# Fitting a minibinder to a bacterial polyketide cyclase

One phenylalanine stands out on the strands of this bacterial polyketide cyclase: both helices of a 63-residue minibinder meet over its ring. Every structure and outcome here comes from computation, with no affinity measurements behind it.

Target sequence: MPRKNPVTPEDSQPRSIVEAYHRAWTGGDVETAMAFVADDVSCRAPGVDLHGKSEYEQFIGGFAPRLTGLVDIASFADGNRVALFYCPQTAVADAAPVAECFTVEGGKIVDSVLIFDRLSFAPPADKA

Starting binder: GRSLRDATPAERAAIARFLREILARSLSEDYEVARRVLRELGLDDVELEPSPDGGFVLARPLQ

That ring is the target's Phe85. The binder's N-terminal loop lies beside target Phe76, and its helix 1 runs from there toward Pro97, Val98 and Ile115. The next loop faces target Arg118, and helix 2 crosses target Val113 and Cys101. Each design below makes substitutions in the best design so far and is compared with it.

## Helix 1 and the following loop

Is binding predicted to be tighter or looser after R2E, I22E and D30L? Much looser. No reliable pose emerges, so only the old contacts offer clues. Binder Ile22 nestles against target Pro97, Val98, Ile115 and Phe116, an oily setting likely to suit glutamate poorly. Leucine also cannot replace binder Asp30's salt bridge to target Arg118. Binder Arg2 bonds to target Ala77 through its backbone, making that substitution harder to interpret.

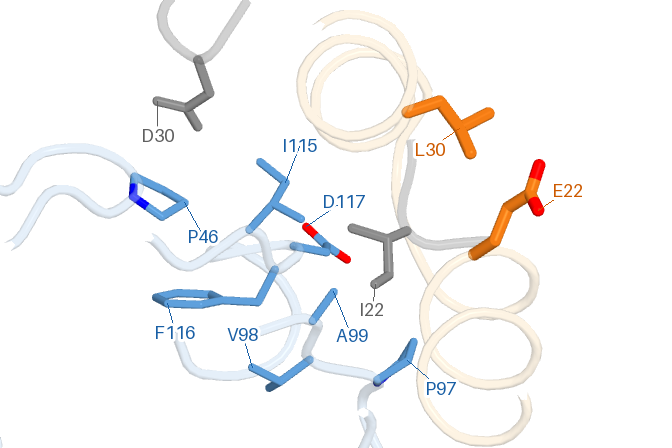
I22E and D30L overlaid on the earlier pose near target Pro46, Val98 and Ile115, with old side chains gray, new ones orange and target residues blue. In every panel, a dashed line is a polar contact in that particular model; some don't hold up in repeat predictions, and the text doesn't count them.

Should a design with R25K and S26A bind worse than the start? Yes, far worse by prediction, and its placement is uncertain. Binder Arg25 pairs with target Asp117, while binder Ser26 only grazes target Ile115 and Phe116. Lysine keeps the charge but lacks arginine's broad hydrogen-bonding group. That might matter, though the contacts do not explain so large a drop.

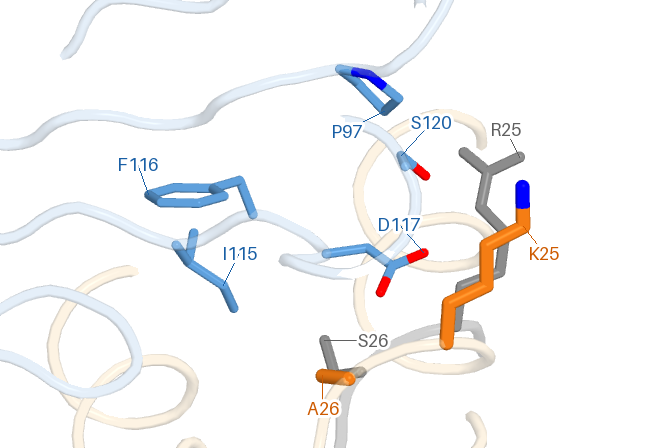
R25K and S26A beside target Ile115, Phe116, Asp117 and Ser120.

Would L27V, E29L and E32Y disrupt binding? Yes, severely in the model, which finds no dependable pose. Binder Leu27 rests against target Arg118, and binder Glu29 forms a salt bridge with it. Shortening one and removing the other's charge plausibly weakens their shared grip. Binder Glu32 has no lasting target contact to lose.

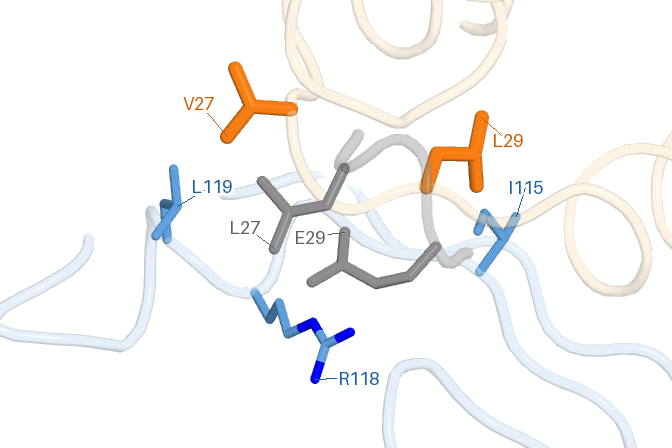
E29L and L27V overlaid on the earlier pose near target Arg118 and Leu119.

## The two helices and their flanking loops

Any binding penalty from F18H and E40R? None; the prediction is a bonus, and this becomes the best design so far. Binder Phe18 lies against target Ile73, Phe85, Cys87, Pro97 and Val98. Histidine gives up Ile73 and Cys87, adds Tyr86, and hydrogen-bonds to the backbone of Val98, so its polar ring seems to offer both packing and a directed bond. At binder position 40, arginine trades glutamate's salt bridge to target Arg81 for one to Asp111, which binder Arg36 relinquishes. It still touches target Cys101 and now reaches Val113. Either substitution could supply the gain.

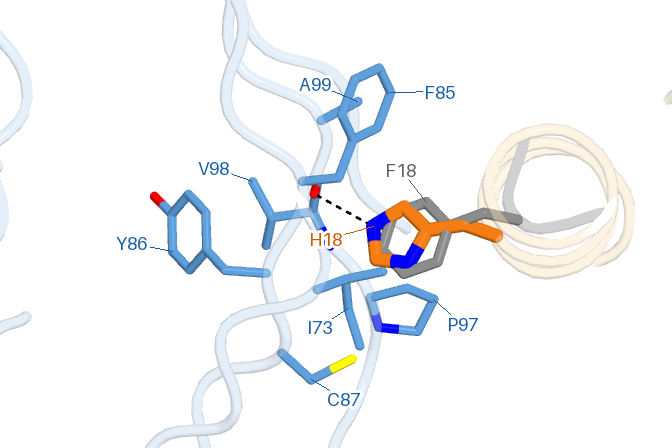
F18H among target Phe85, Tyr86, Pro97 and Val98.

Would you expect R5I, R25L and L27A to loosen the binder's hold? Yes, the computed hold is far looser, with no settled pose. In the best design so far, binder Arg5 forms a salt bridge with target Asp78, which isoleucine cannot do. R25L removes a positive charge beside target Asp117, and L27A trims away a side chain lying on target Arg118 and Leu119. All three could contribute.

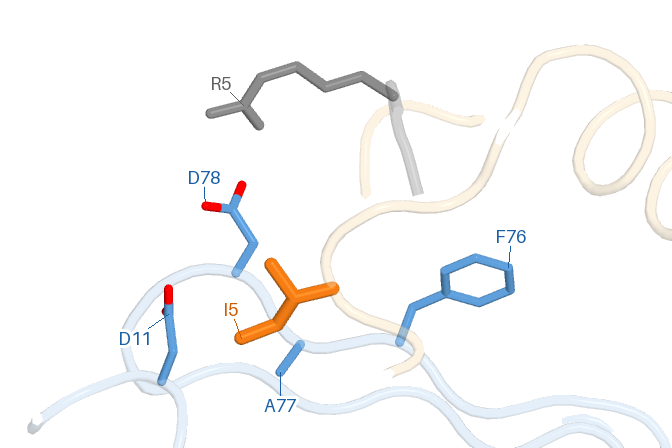
R5I overlaid on the earlier pose near target Phe76, Ala77 and Asp78.

Tighter or looser after R2I and I22Y? Predicted binding is much looser, and no trustworthy pose remains. Binder Ile22 now touches target Ala99 as well as its original hydrophobic neighbors, so a bulky, hydroxyl-tipped tyrosine may not fit. Isoleucine at binder position 2 could in principle keep the backbone bond to target Ala77, but it cannot be cleared of blame.

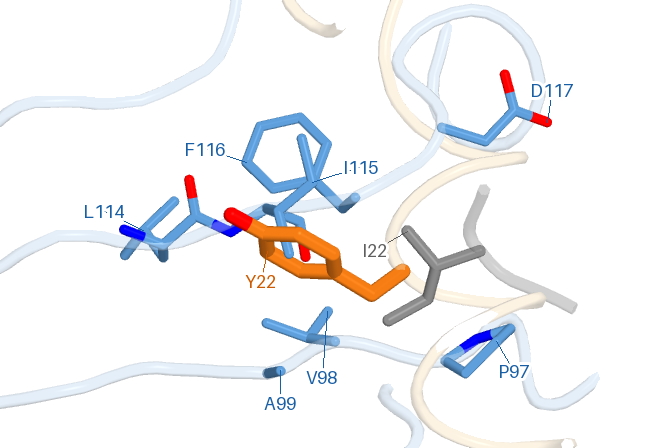
I22Y overlaid on the earlier pose among target Pro97, Val98, Ala99 and Ile115.

Should the H18L and S26I design bind worse than the best design so far? Yes, it is predicted to be far worse. Binder Leu18 touches target Ile73, Phe85 and Pro97, but loses histidine's contacts with Tyr86 and Val98, including the hydrogen bond. Binder Ile26 gains packing on target Ile115. Elsewhere, binder Arg5, Leu27 and Val37 let go of target Asp78, Arg118 and Leu114, respectively. The result suggests that hydrophobicity alone is not enough at position 18, although Ile26 may share responsibility.

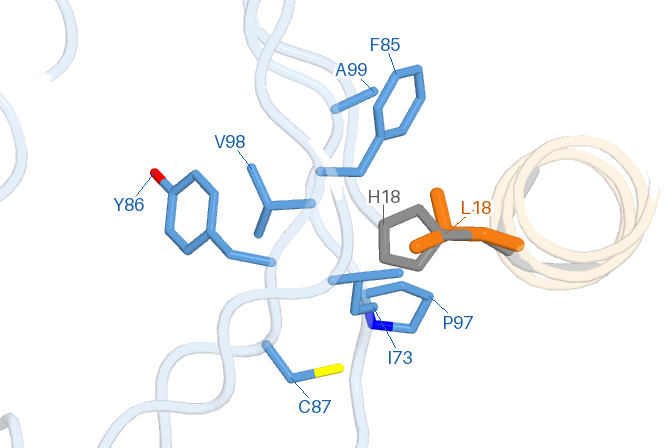
H18L beside target Ile73, Phe85, Pro97 and Val98.

Would E11W, E21I and D30E disrupt binding? Yes, the modelled disruption is large, though the local contacts look fine. Binder Trp11 and Ile21 turn glancing contacts with target Phe76 and Pro97 into real packing, and binder Glu30 keeps aspartate's contacts with target Pro46 and Arg118. However, binder Arg5, Leu27 and Ala34 lose target Asp78, Arg118 and Ile115, respectively. The new side chains may shift the overall fit.

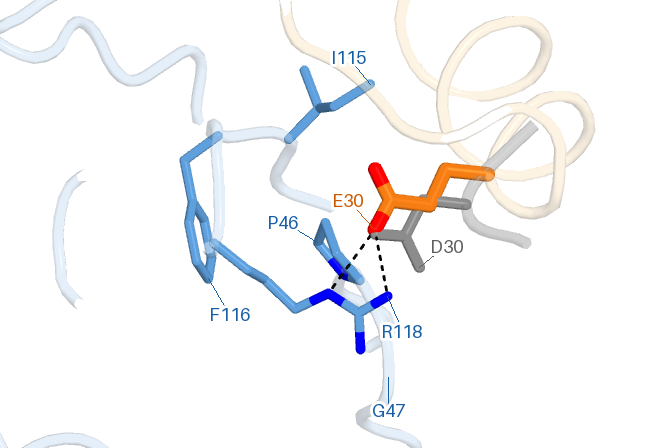
D30E beside target Pro46, Gly47 and Arg118.

Any penalty from L27D and D30E? Yes, a heavy predicted penalty, with the pose left in doubt. More negative charge might seem right for target Arg118, but binder Leu27 supplies nonpolar packing against that residue and Leu119, which aspartate is unlikely to replace. D30E has now appeared in two much weaker designs, so its extra length is also suspect.

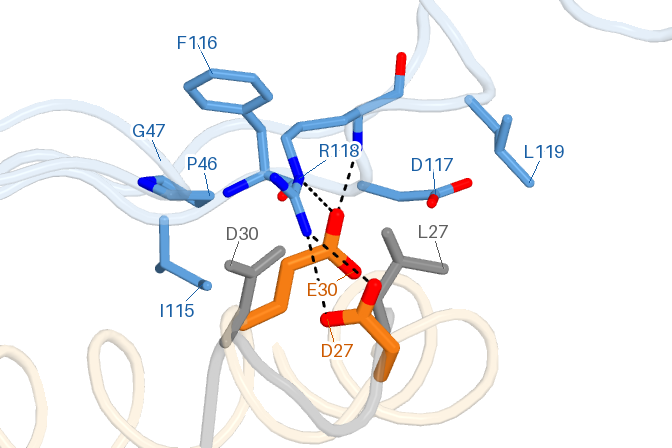
D30E and L27D near target Pro46, Arg118 and Leu119.

## Along the helix faces

Would you expect I15V, R36E and D53E to loosen the hold? No, they are predicted to tighten it, and all three carry forward. Binder Arg36 sits close to target Arg44, positive against positive. Glutamate turns that repulsion into a salt bridge while still touching target Val113, the likeliest source of the gain. Binder Val15 preserves isoleucine's contacts with target Phe76 and Phe85, and position 53 stays clear of the target. Binder Ala34 slips off target Ile115.

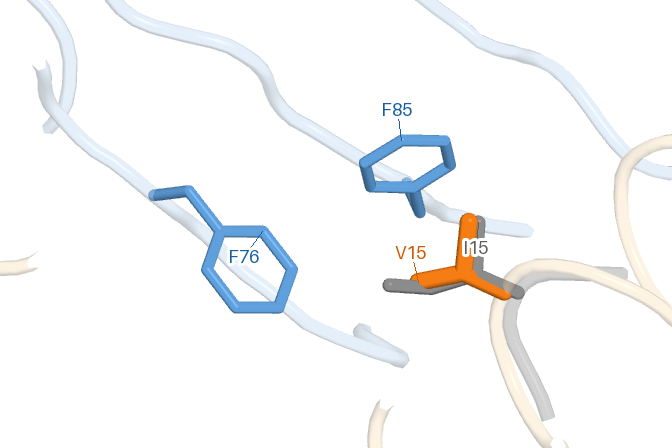
I15V against target Phe76 and Phe85.

Tighter or looser with R2V, S3K and I22D? Far looser in the model, which cannot place the binder reliably. Aspartate at binder position 22 brings charge into the hydrophobic patch around target Val98 and Ile115, a probable cost. Binder Arg2 and Ser3 both make backbone hydrogen bonds with target Ala77, and Ser3 touches Asp78. Every substitution at position 22 has come with one at position 2, so their effects remain entangled.

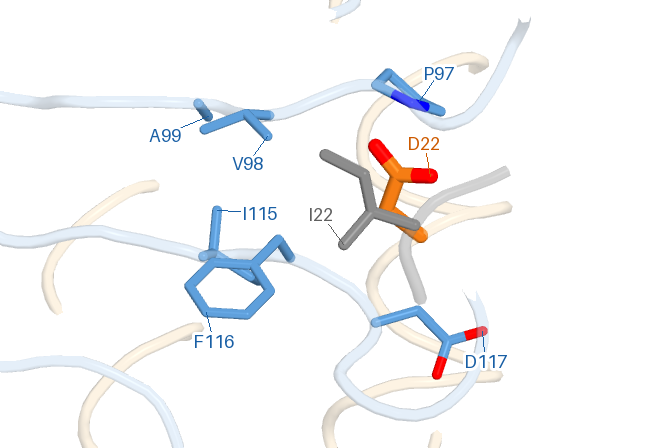
I22D among target Pro97, Val98, Ile115 and Phe116.

Should E21R, L23F and S26L make the binder worse? No, it is expected to bind better and becomes the best design so far. Where binder Glu21 only brushes target Pro97, the longer arginine lies against it and hydrogen-bonds to the backbone of target Ala95. Binder Leu26 gives target Ile115 a nonpolar partner that serine did not, while Phe23, like the leucine before it, hardly reaches that residue. Binder Ala34 regains target Ile115, though binder Ile22 loses target Ala99 and binder Val37 loses target Leu114. Positions 21 and 26 offer the clearest explanations, but isoleucine at 26 also reached Ile115 in a much weaker design, so that contact guarantees nothing.

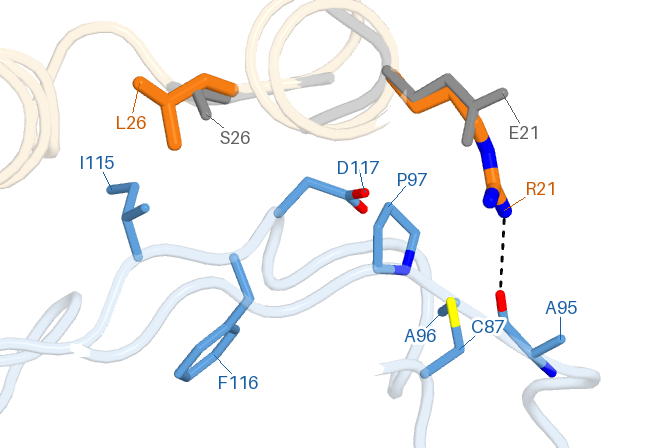
E21R and S26L near target Ala95, Pro97 and Ile115.

## The N-terminal loop

Would L4V and E32D disrupt binding? Yes, predicted binding falls sharply and no convincing pose is found. Both substitutions shorten a side chain. Binder Leu4 leans on target Phe76, whereas binder Glu32 only skims target Arg44, so position 4 has more to lose.

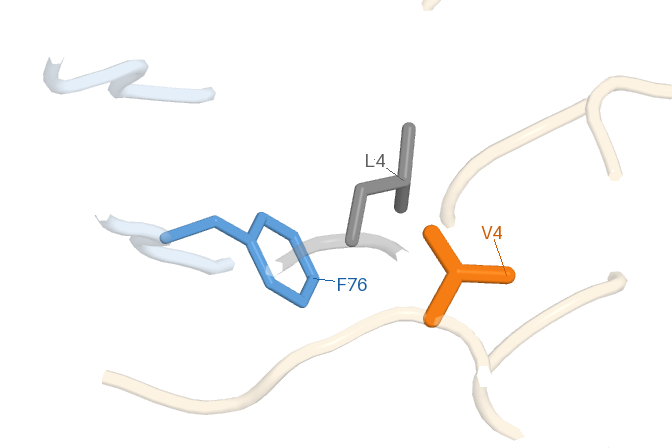
L4V overlaid on the earlier pose beside target Phe76.

Any penalty from L4V, L48I and L62F? Yes, a predicted penalty, though a milder one. Binder Val4 still touches target Phe76 and adds Phe85, while positions 48 and 62 make no steady target contact before or after. The contacts do not account for the decline.

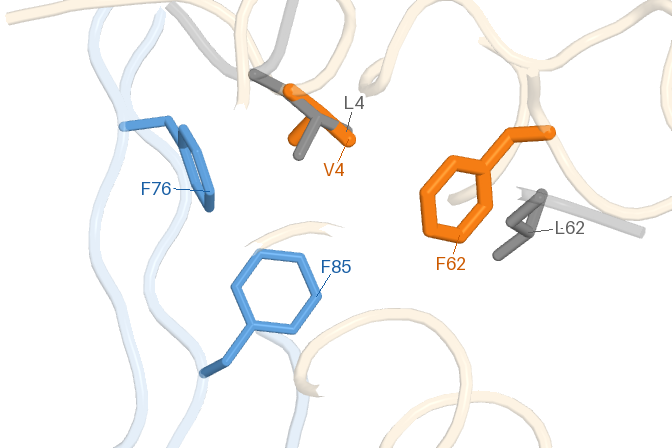
L4V and L62F, with target Phe76 and Phe85.

Would you expect L4V, E32D and V57T to loosen the hold? Yes, the modelled hold is much looser. Binder Val4 again reaches target Phe76 and Phe85, Asp32 only skims target Arg44, and position 57 stays off the interface. Binder Ser3 loses its backbone bond to target Ala77, hinting that the loop sits differently.

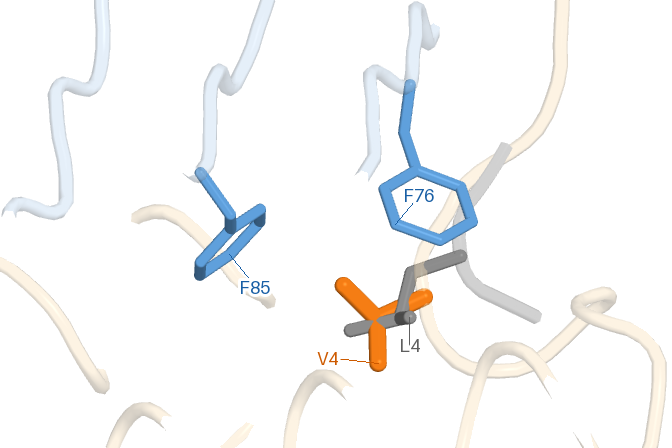
L4V near target Phe76 and Phe85.

Tighter or looser after L4V and R60G? Much looser, according to the prediction. Binder Val4 keeps target Phe76 and position 60 has no steady contact either way, but binder His18 no longer packs against target Val98. All four designs with Val4 fare worse, suggesting that leucine's shape suits this loop better, although valine is never tested alone.

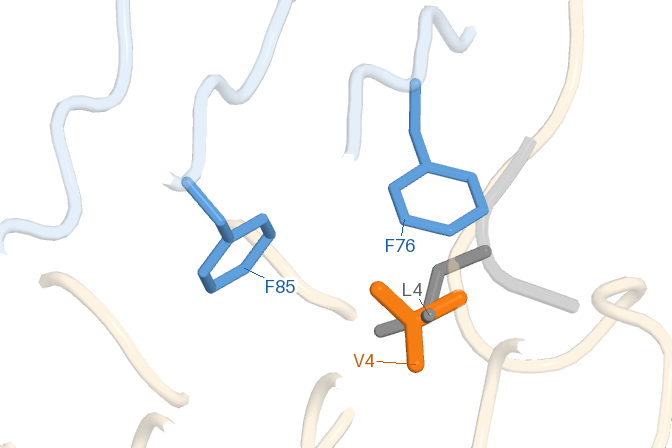
L4V with target Phe76 and Phe85.

## Helix 2 and other contact points

Should a design with R2I, V15L and R40V bind worse? Yes, far worse by computation, with no clear pose. Valine cannot reproduce binder Arg40's salt bridge to target Asp111 and has less reach toward target Cys101 and Val113. Leucine at binder position 15 changes the shape presented to target Phe76 and Phe85. Binder Arg2, with its backbone bond to target Ala77, is also replaced, so the cause is uncertain.

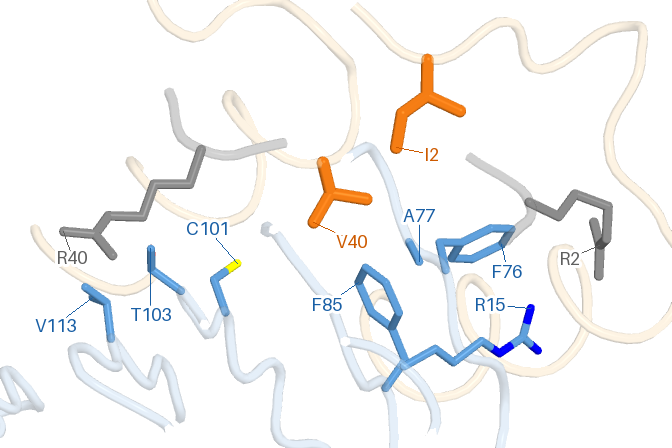
R40V and R2I overlaid on the earlier pose, with target Phe76, Ala77, Cys101 and Val113.

Would D30K and R40E disrupt binding? Yes, the predicted disruption is severe. Binder Lys30 still touches target Pro46 but replaces a salt bridge to Arg118 with a like charge, and binder Glu29 loses its own bridge to that arginine. Binder Glu40 returns to target Arg81 and keeps Cys101, giving up Asp111 and Val113. Binder Val33 and Ala34 come away from target Ala45 and Ile115, though binder Ile22 regains target Ala99. Since the starting design also has Glu40, the reversal at position 30 is the stronger suspect.

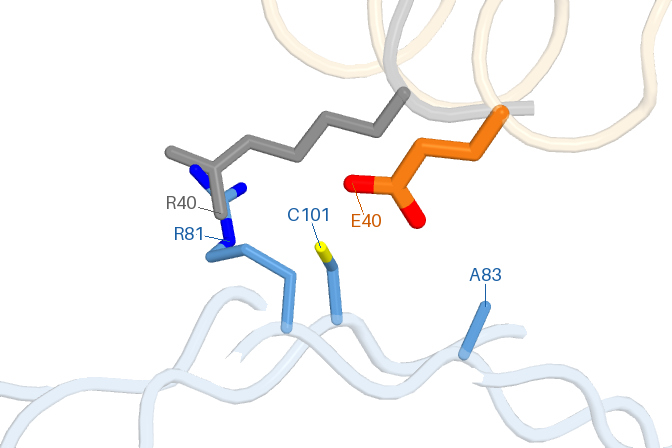
R40E near target Arg81, Ala83 and Cys101, with the old binder overlaid on the new pose.

## What the target wants

The best design overall carries I15V, F18H, E21R, L23F, S26L, R36E, E40R and D53E. It is predicted to bind far better than the start, with a confidently modelled interface.

Final binder: GRSLRDATPAERAAVARHLRRIFARLLSEDYEVAREVLRRLGLDDVELEPSPEGGFVLARPLQ

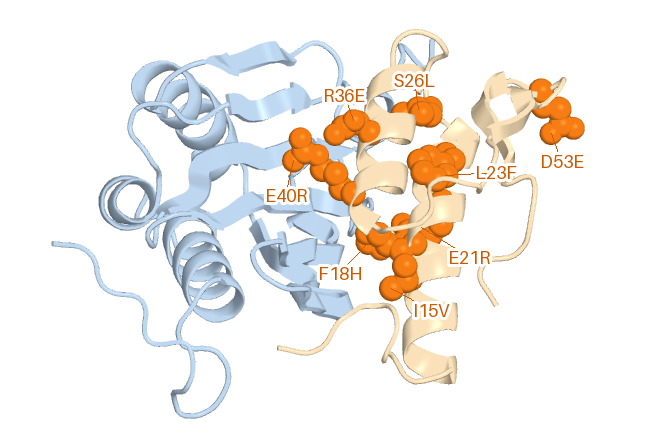
The final complex, with the target pale blue, the binder pale orange and side chains that differ from the start as orange spheres.

Because substitutions always come in groups, the advice for any one position is an inference. The predictions favor an aliphatic center on the binder: Leu4 and Val15 on target Phe76, Val15, Leu19 and Leu41 on target Phe85, and Ile22, Leu26, Val33, Ala34 and Val37 around target Ile115. Alongside it, they favor binder His18 and Arg21, which combine packing with hydrogen bonds to the target backbone at Val98 and Ala95.

At the rim, they favor complementary charges: binder Glu29 and Asp30 for target Arg118, binder Glu36 for target Arg44, binder Arg40 for target Asp111, and binder Arg25 beside target Asp117 and Ser120. Binder Arg2 and Ser3 hold the backbone of target Ala77 and appear best left alone.

The predictions argue against acidic or bulky aromatic residues at binder position 22, leucine at 18, valine at 4, shorter side chains at 27, and replacing Asp30, even with glutamate.